# How do mutations change a minibinder's fit to an FeS cluster biogenesis domain?

The target is an FeS cluster biogenesis domain-containing protein from unclassified Elusimicrobiota, or possibly one domain of it.

Target sequence: MRTFVTPGYLKALSEHSIDSPALYAPGSKALNILSKGGDPSWVVGDPTVQVESGIQEDDGRTLKVPSSFSFYAVRDDHEADCSCGCGGGSVVTFMLPEEY

The site takes in the target's first strand, the helices and loops that follow, and a strand near its far end. The binder is a 94-residue miniprotein.

Starting binder sequence: EIKVIIRKEGNYLRIEVEIGNAIIIFDVDISNGDPYRFEAERKRKDDDDDDDEDDEIFDYLIMMAMGLAYHYLQNGDIEEIREMLMRFLPLLLQ

Structure prediction before any mutation:
């Protein structure tokens, strides 16, 4: 599984202390959840969420987790014969909601 | 027990983390344009792949590696990044 981040997501990280372990915990949780396949295929970092296990949305595809800033982590699955030339597999992209 | 080696290899920053008898290798794509992005991939030399604790540490290291690679692009100091990892990894493993 490959992981991409957008410039907006990286800027949001850089506005915090990069040497703080707590900064990386929401992203790590998102990767752990998304690497297992199936639903959820979206993890949403949400500063208003206080339930550590997260809040699953009614659509079954989205899980909201606590975070210091808002973000989307979206898993896309590519077929082996995808025209993008990736050779197939899953890709996770971290982005800000305004970048979606 | 904990060893970190970081090298720049063309458009990649290679981060090697040795924790006990496990070795985890990241190649972070530090080529960037407009829009900017990083890419990371796990490479594992140890064949013990049923440990969920290792998976959580690996996912955390991916996110740290991307943040640290971004910091490298701003400052150009590989040794600073290695020292940050050496400081944090013991705390994560407690």

Every structure and outcome here is computed, with nothing measured in a lab. Each trial mutates the current lead, meaning the best binder design so far.

## Trial 1: L68H and Y70F

In binder helix 1, L68 grazes target I18, while Y70 rests on target L10 and S14. Can the L68H, Y70F variant out-bind the starting design?

No, it is predicted to fall short, and both mutations are dropped. No reliable bound arrangement emerges, so contacts cannot show whether the polar histidine or the missing hydroxyl is responsible.

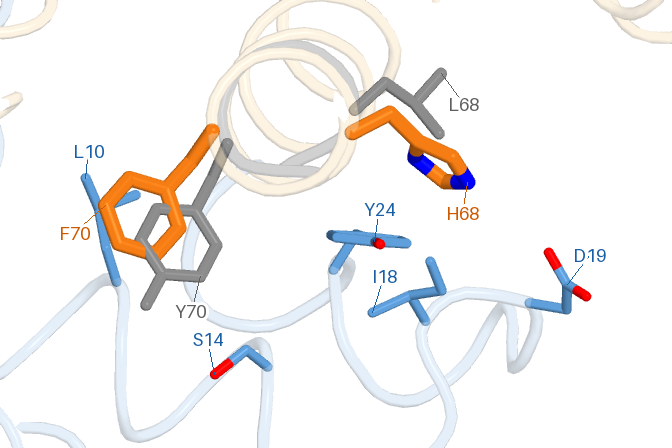
Binder Y70F and L68H near target L10, S14 and I18, with old side chains in gray, new ones in orange and target residues in blue. Throughout, dashed lines are the polar contacts of just the one model drawn; only those that persist from model to model count as bonds in the text.

## Trial 2: A40Q and M63Y

Binder A40, in strand 4, makes no lasting contact. M63, in helix 1, nestles among target Y9, Y24, G27, L31 and F94. Does binding drop with A40Q and M63Y?

Yes, predicted binding drops sharply, and the starting design stays. The variant cannot be placed with confidence. A rigid tyrosine may be too bulky for a hydrophobic pocket that accepts flexible methionine, though A40Q could contribute.

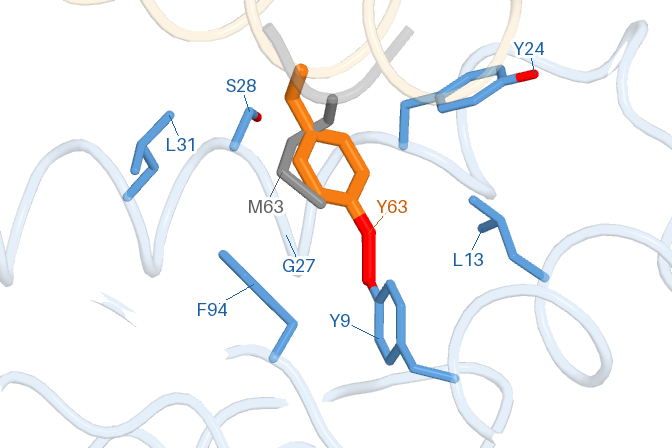
Binder M63Y among target Y9, Y24, G27, L31 and F94.

## Trial 3: F38G and Y60F

Binder F38, in strand 4, brushes target T3 and F4. Y60, in helix 1, lies against target P21, Y24, A25 and S28, hydrogen-bonding to the P21 backbone. What is the call on F38G with Y60F: keep, cut or indifferent?

Indifferent; predicted binding is about flat, and neither is carried forward. F60 loses the bond to P21 but retains most of the packing and its own backbone bond to target S28, suggesting the hydroxyl adds little in this design.

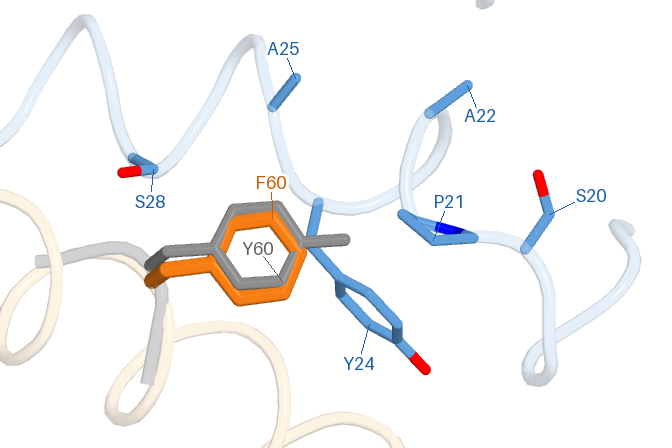
Binder Y60F beside target P21, Y24, A25 and S28.

## Trial 4: D55R and G67F

In binder helix 1, D55 only just reaches target N32, and G67 skims target Y24. After D55R and G67F, does the binder attach better?

Yes, it is predicted to attach better, and this variant becomes the current lead. F67 fits against target L10, L13, S14, I18 and Y24, while R55 merely grazes target N32 and S35. The ring probably fills a largely hydrophobic space that glycine leaves empty, although neither mutation is tested alone. The gain comes even as binder D59 and Y60 lose hydrogen bonds to the target backbone.

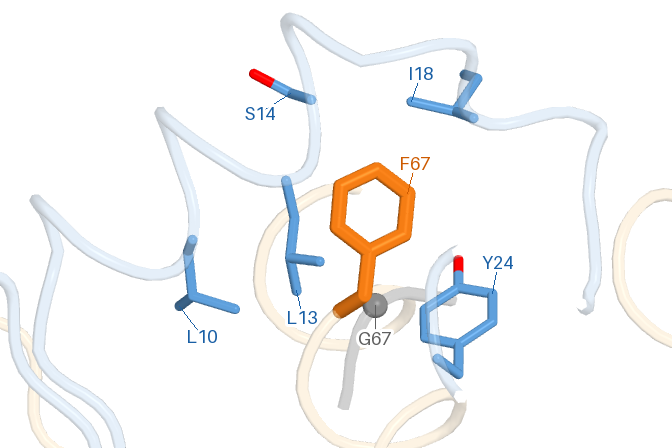
Binder G67F with target L10, L13, S14, I18 and Y24.

## Trial 5: E41D and L91F

Binder E41, in strand 4, has no regular partner on the target, and L91, in helix 2, leans on target P21. True or false: the E41D, L91F variant binds less tightly than the current lead?

True, it is modelled as binding less tightly and is set aside. F91 still meets P21, and D41 faintly touches target M1 and R2. The larger ring finds no new partner, but the contacts do not explain the loss.

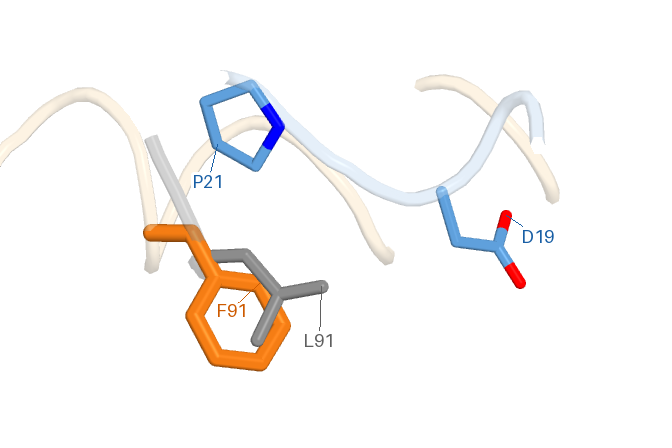
Binder L91F near target D19 and P21.

## Trial 6: D59N and M63F

In binder helix 1, D59 sits against target S28 and L31, and M63 occupies the pocket around target Y9 and Y24. Can the D59N, M63F variant out-bind the current lead?

No, its computed binding falls short, so the lead stands. N59 adds a hydrogen bond to the target S28 backbone, and F63 meets the same residues as methionine. A stiff ring may fit those neighbours less comfortably, though the two effects are not separated.

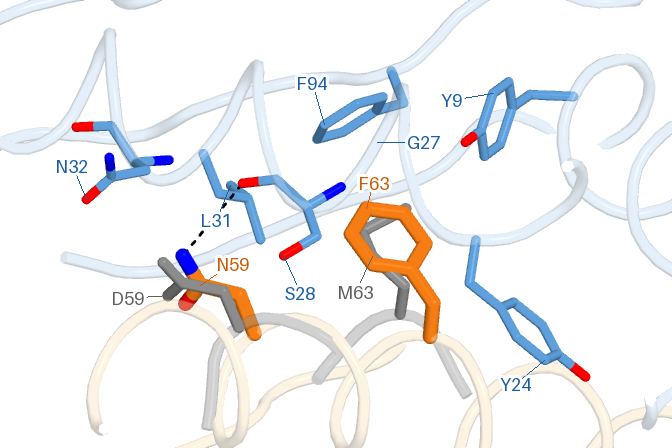
Binder M63F and D59N with target Y9, Y24, S28, L31 and F94.

## Trial 7: F38I and M63S

Binder F38 lightly touches target T3, while M63 reaches target Y9, Y24, G27, L31 and F94. Do F38I and M63S make binding drop?

Yes, predicted binding drops steeply, and both are discarded. There is no dependable model of this complex. Small, polar serine plausibly leaves the hydrophobic pocket unfilled, with F38I's share unknown.

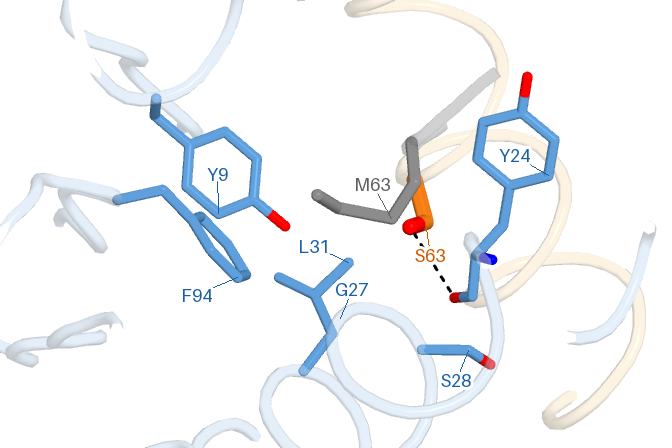
Binder M63S among target Y9, Y24, G27, L31 and F94.

## Trial 8: E41M and Y60F

Binder E41 has no persistent contact. Y60 now lies along target Y24, A25 and S28. Are E41M and Y60F a pair to keep, to cut or to regard with indifference?

Cut; modelled binding worsens greatly. M41 finds no steady partner, and F60 meets target P21, Y24 and S28, much as in the neutral trial 3. These contacts leave so large a loss unexplained.

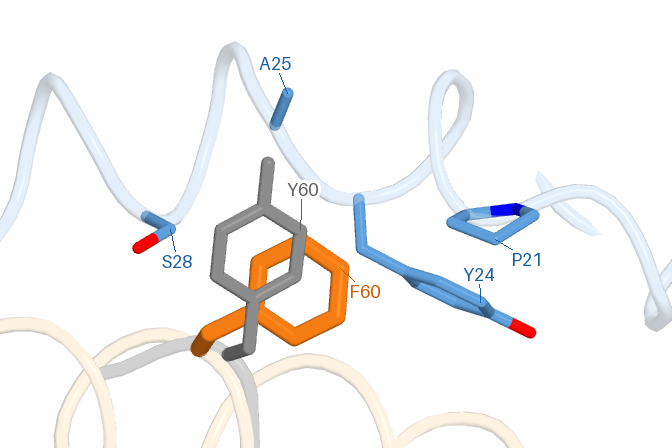
Binder Y60F alongside target P21, Y24, A25 and S28.

## Trial 9: Y36M and M63Y

Binder Y36, in strand 4, grazes target V5, and M63 sits in its pocket by target Y9 and Y24. Does the binder attach better after Y36M and M63Y?

No, it is expected to attach far less well, and neither is kept. As in trial 2, its placement is uncertain. Seeing this with different companion mutations strengthens the inference that tyrosine suits the pocket poorly.

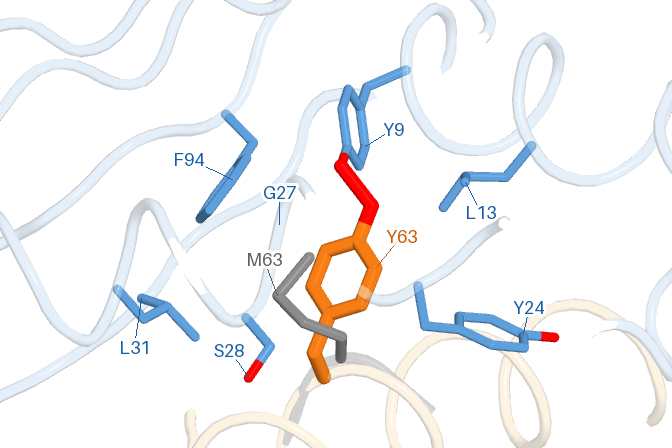
Binder M63Y with target Y9, L13, Y24, L31 and F94.

## Trial 10: E39M and F67Y

Binder E39, in strand 4, forms a salt bridge with target R2, and F67 covers target L10, L13, S14, I18 and Y24. True or false: E39M with F67Y loosens binding?

True, predicted binding is much weaker, and the lead is unchanged. M39 trades the salt bridge for packing against target R2 and F4. Y67 hydrogen-bonds to the backbone of target H16 but leaves L10. The lost charge pair, the cost of burying a hydroxyl, or both could be responsible.

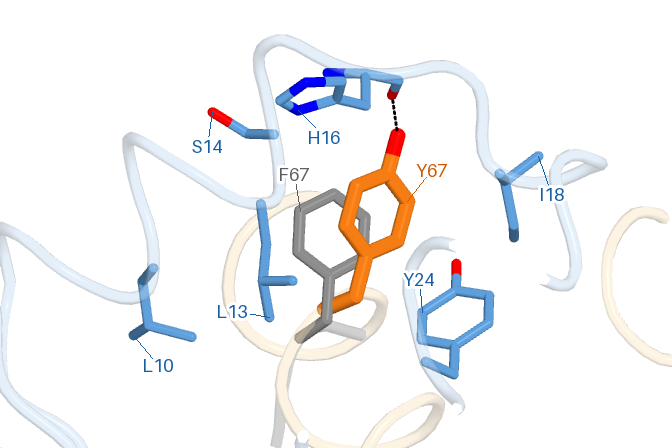
Binder F67Y with target L10, L13, S14, H16, I18 and Y24.

## Trial 11: Y60I and F88Q

Binder Y60 contacts target Y24, A25 and S28, and F88, in helix 2, rests on target loop residues I18 and D19. Keep, cut or indifferent on Y60I with F88Q?

Cut; computed binding worsens. I60 retains only a glancing touch on S28, while Q88 still meets I18 and D19. Removing both aromatic rings probably reduces the nonpolar surface buried against the target.

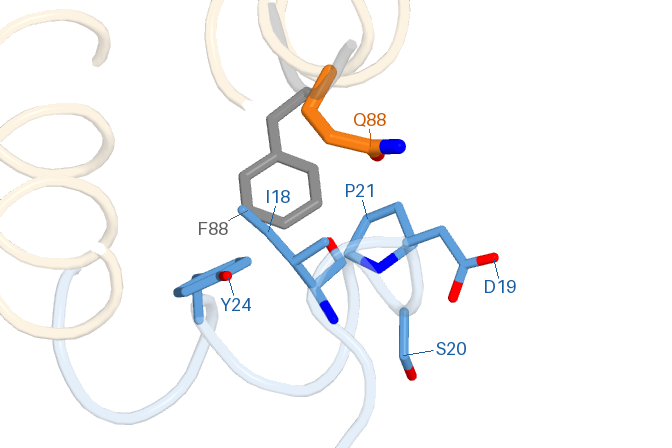
Binder F88Q near target I18, D19 and P21.

## Trial 12: D59Y and I62G

In binder helix 1, D59 touches target S28 and L31, and I62 presses against target T3 and L31. Do D59Y and I62G improve attachment?

No, the binder is predicted to attach less well, so both are dropped. Y59 extends its reach to target M1, N32 and S35, but G62 holds no stable contact. Glycine removes a hydrophobic side chain and tends to destabilize helices, which may outweigh anything tyrosine adds.

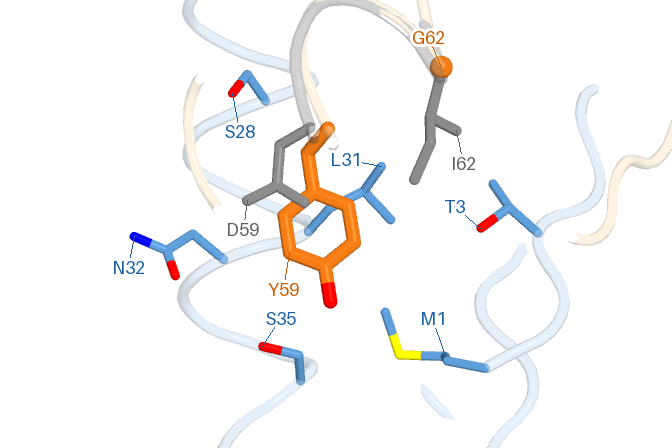
Binder D59Y and I62G with target M1, T3, S28, L31, N32 and S35.

## Trial 13: R55H and Y60F

Binder R55 skims target N32 and S35, while Y60 rests on target Y24, A25 and S28. True or false: the R55H, Y60F variant binds less tightly than the current lead?

True, it is modelled as binding far less tightly and goes no further. H55 brushes N32, and F60 preserves the tyrosine's contacts, so the interface offers no clear explanation.

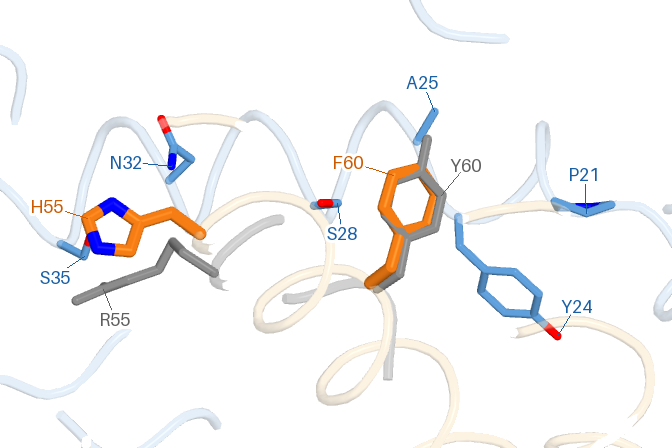
Binder Y60F and R55H near target Y24, A25, S28, N32 and S35.

## Trial 14: D27N and Y60K

Binder D27, in strand 3, has no consistent target contact. Y60 lies against target Y24, A25 and S28, with its backbone hydrogen-bonded to S28. Can the D27N, Y60K variant out-bind the current lead?

Yes, it is predicted to, and it takes over as lead. N27 remains without a partner, and K60 keeps only target Y24. Nearby packing shifts: binder M63 gains target L13 while leaving L31 and F94, binder M66 gains target L10 and L13, and binder F67 loses target L13. Flexible lysine may let the helix settle differently. Both mutations also make the binder less negative, which could suit this acidic target.

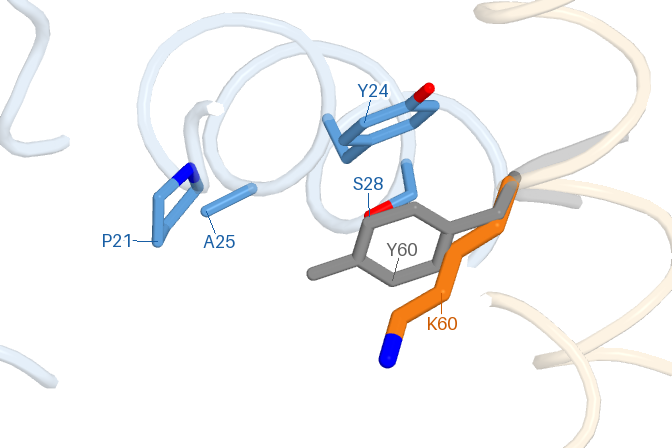
Binder Y60K beside target P21, Y24, A25 and S28.

## Trial 15: D59N and L91R

Binder D59 meets target S28 and L31 and hydrogen-bonds to the backbone of target N32. In this lead, binder L91 has no lasting contact. Does binding drop with D59N and L91R?

No, predicted binding climbs, and both join the lead. R91 forms a salt bridge with target D19, while N59 keeps the packing but loses the bond to N32. The new charge pair is a likely contributor, though it is not isolated. D59N's presence here also hints that M63F is the liability in trial 6.

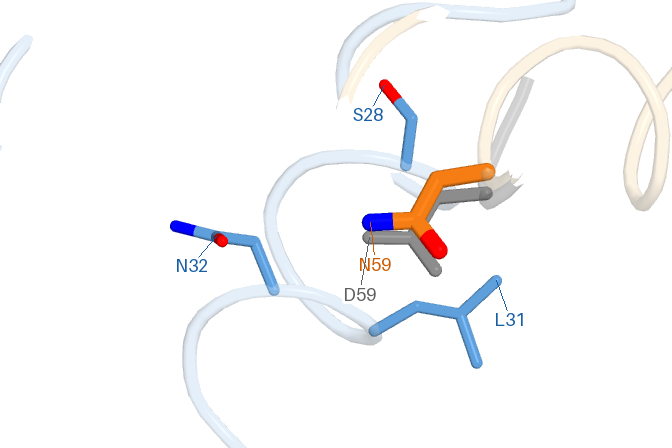
Binder D59N with target S28, L31 and N32.

## Trial 16: K3R and K43I

Neither binder K3, in strand 1, nor K43, in strand 4, touches the target consistently. What is the call on K3R with K43I: keep, cut or indifferent?

Keep; computed binding improves, making this the current lead. Neither new side chain engages the target steadily, so contacts do not account for the gain.

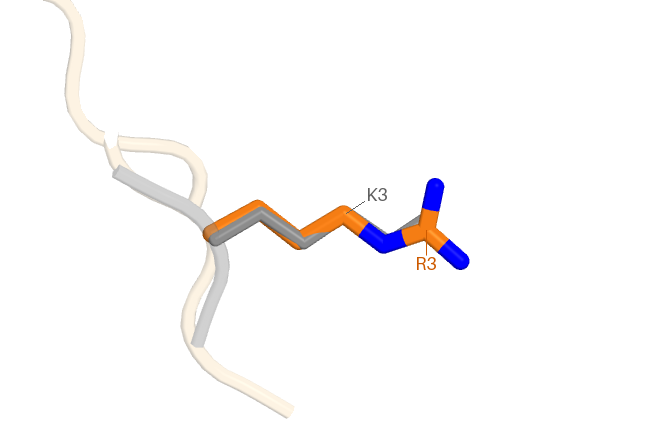
Binder K3R, with no target residue close enough to be drawn.

## Trial 17: D52E and M64I

In binder helix 1, D52 lacks a regular partner and M64 leans on target Y24. After D52E and M64I, does the binder attach better?

No, predicted attachment is about as before, and the lead stays. I64 touches target L23 as well as Y24, and E52 grazes target N32. Binder helix 2 loses some packing, including M84 on target I18, so gains and losses may cancel.

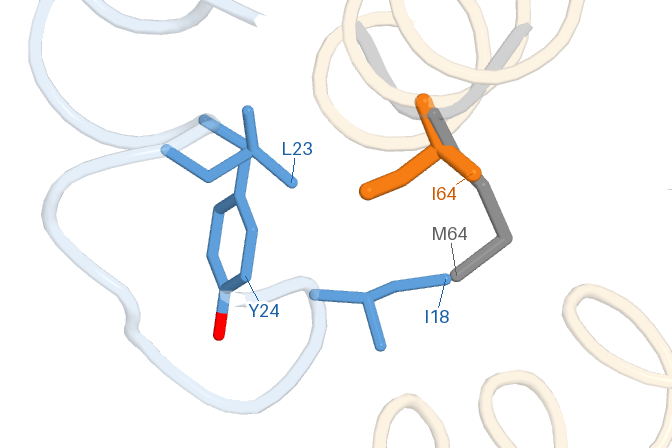
Binder M64I near target I18, L23 and Y24.

## Which design is best overall?

The trial 16 design is best, with a confidently modelled interface and far better predicted binding than the start. It carries K3R, D27N, K43I, D55R, D59N, Y60K, G67F and L91R.

Final binder sequence: EIRVIIRKEGNYLRIEVEIGNAIIIFNVDISNGDPYRFEAERIRKDDDDDDDEDREIFNKLIMMAMFLAYHYLQNGDIEEIREMLMRFLPRLLQ

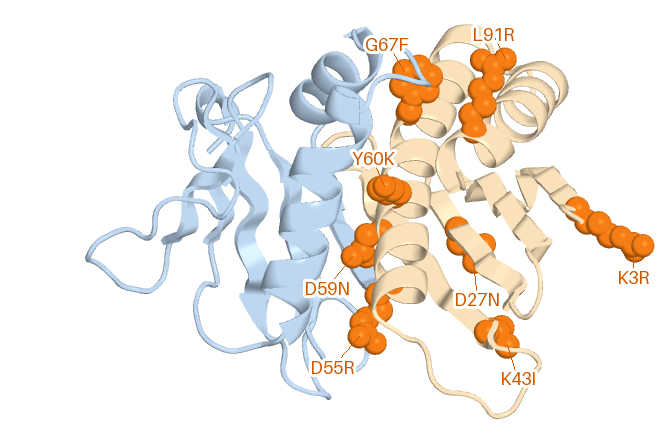
The whole final complex, with the target in pale blue, the binder in pale orange and side chains that differ from the start as orange spheres.

## What does this target want from a binder?

The predictions favor a hydrophobic face on binder helix 1. Flexible methionine at 63 fits among target Y9, L13, Y24 and G27, and phenylalanine at 67 ends up against target S14, I18 and L23. Binder I62, M66 and Y70 extend that face, while position 64 appears to accept methionine or isoleucine.

Around this core, the favored design has neutral, polar asparagine at 59, lysine at 60, aromatic F88 over target I18, and arginine at 91 paired with target D19. Binder Y36, F38 and A40 form backbone hydrogen bonds with target V5, T3 and M1, so they likely need side chains compatible with a strand.

The predictions argue most consistently against aromatic rings or serine at binder position 63. They also caution against glycine at 62, tyrosine at 67 and replacing glutamate at 39 with methionine. Because every mutation is tested with a companion, each of these preferences remains an inference.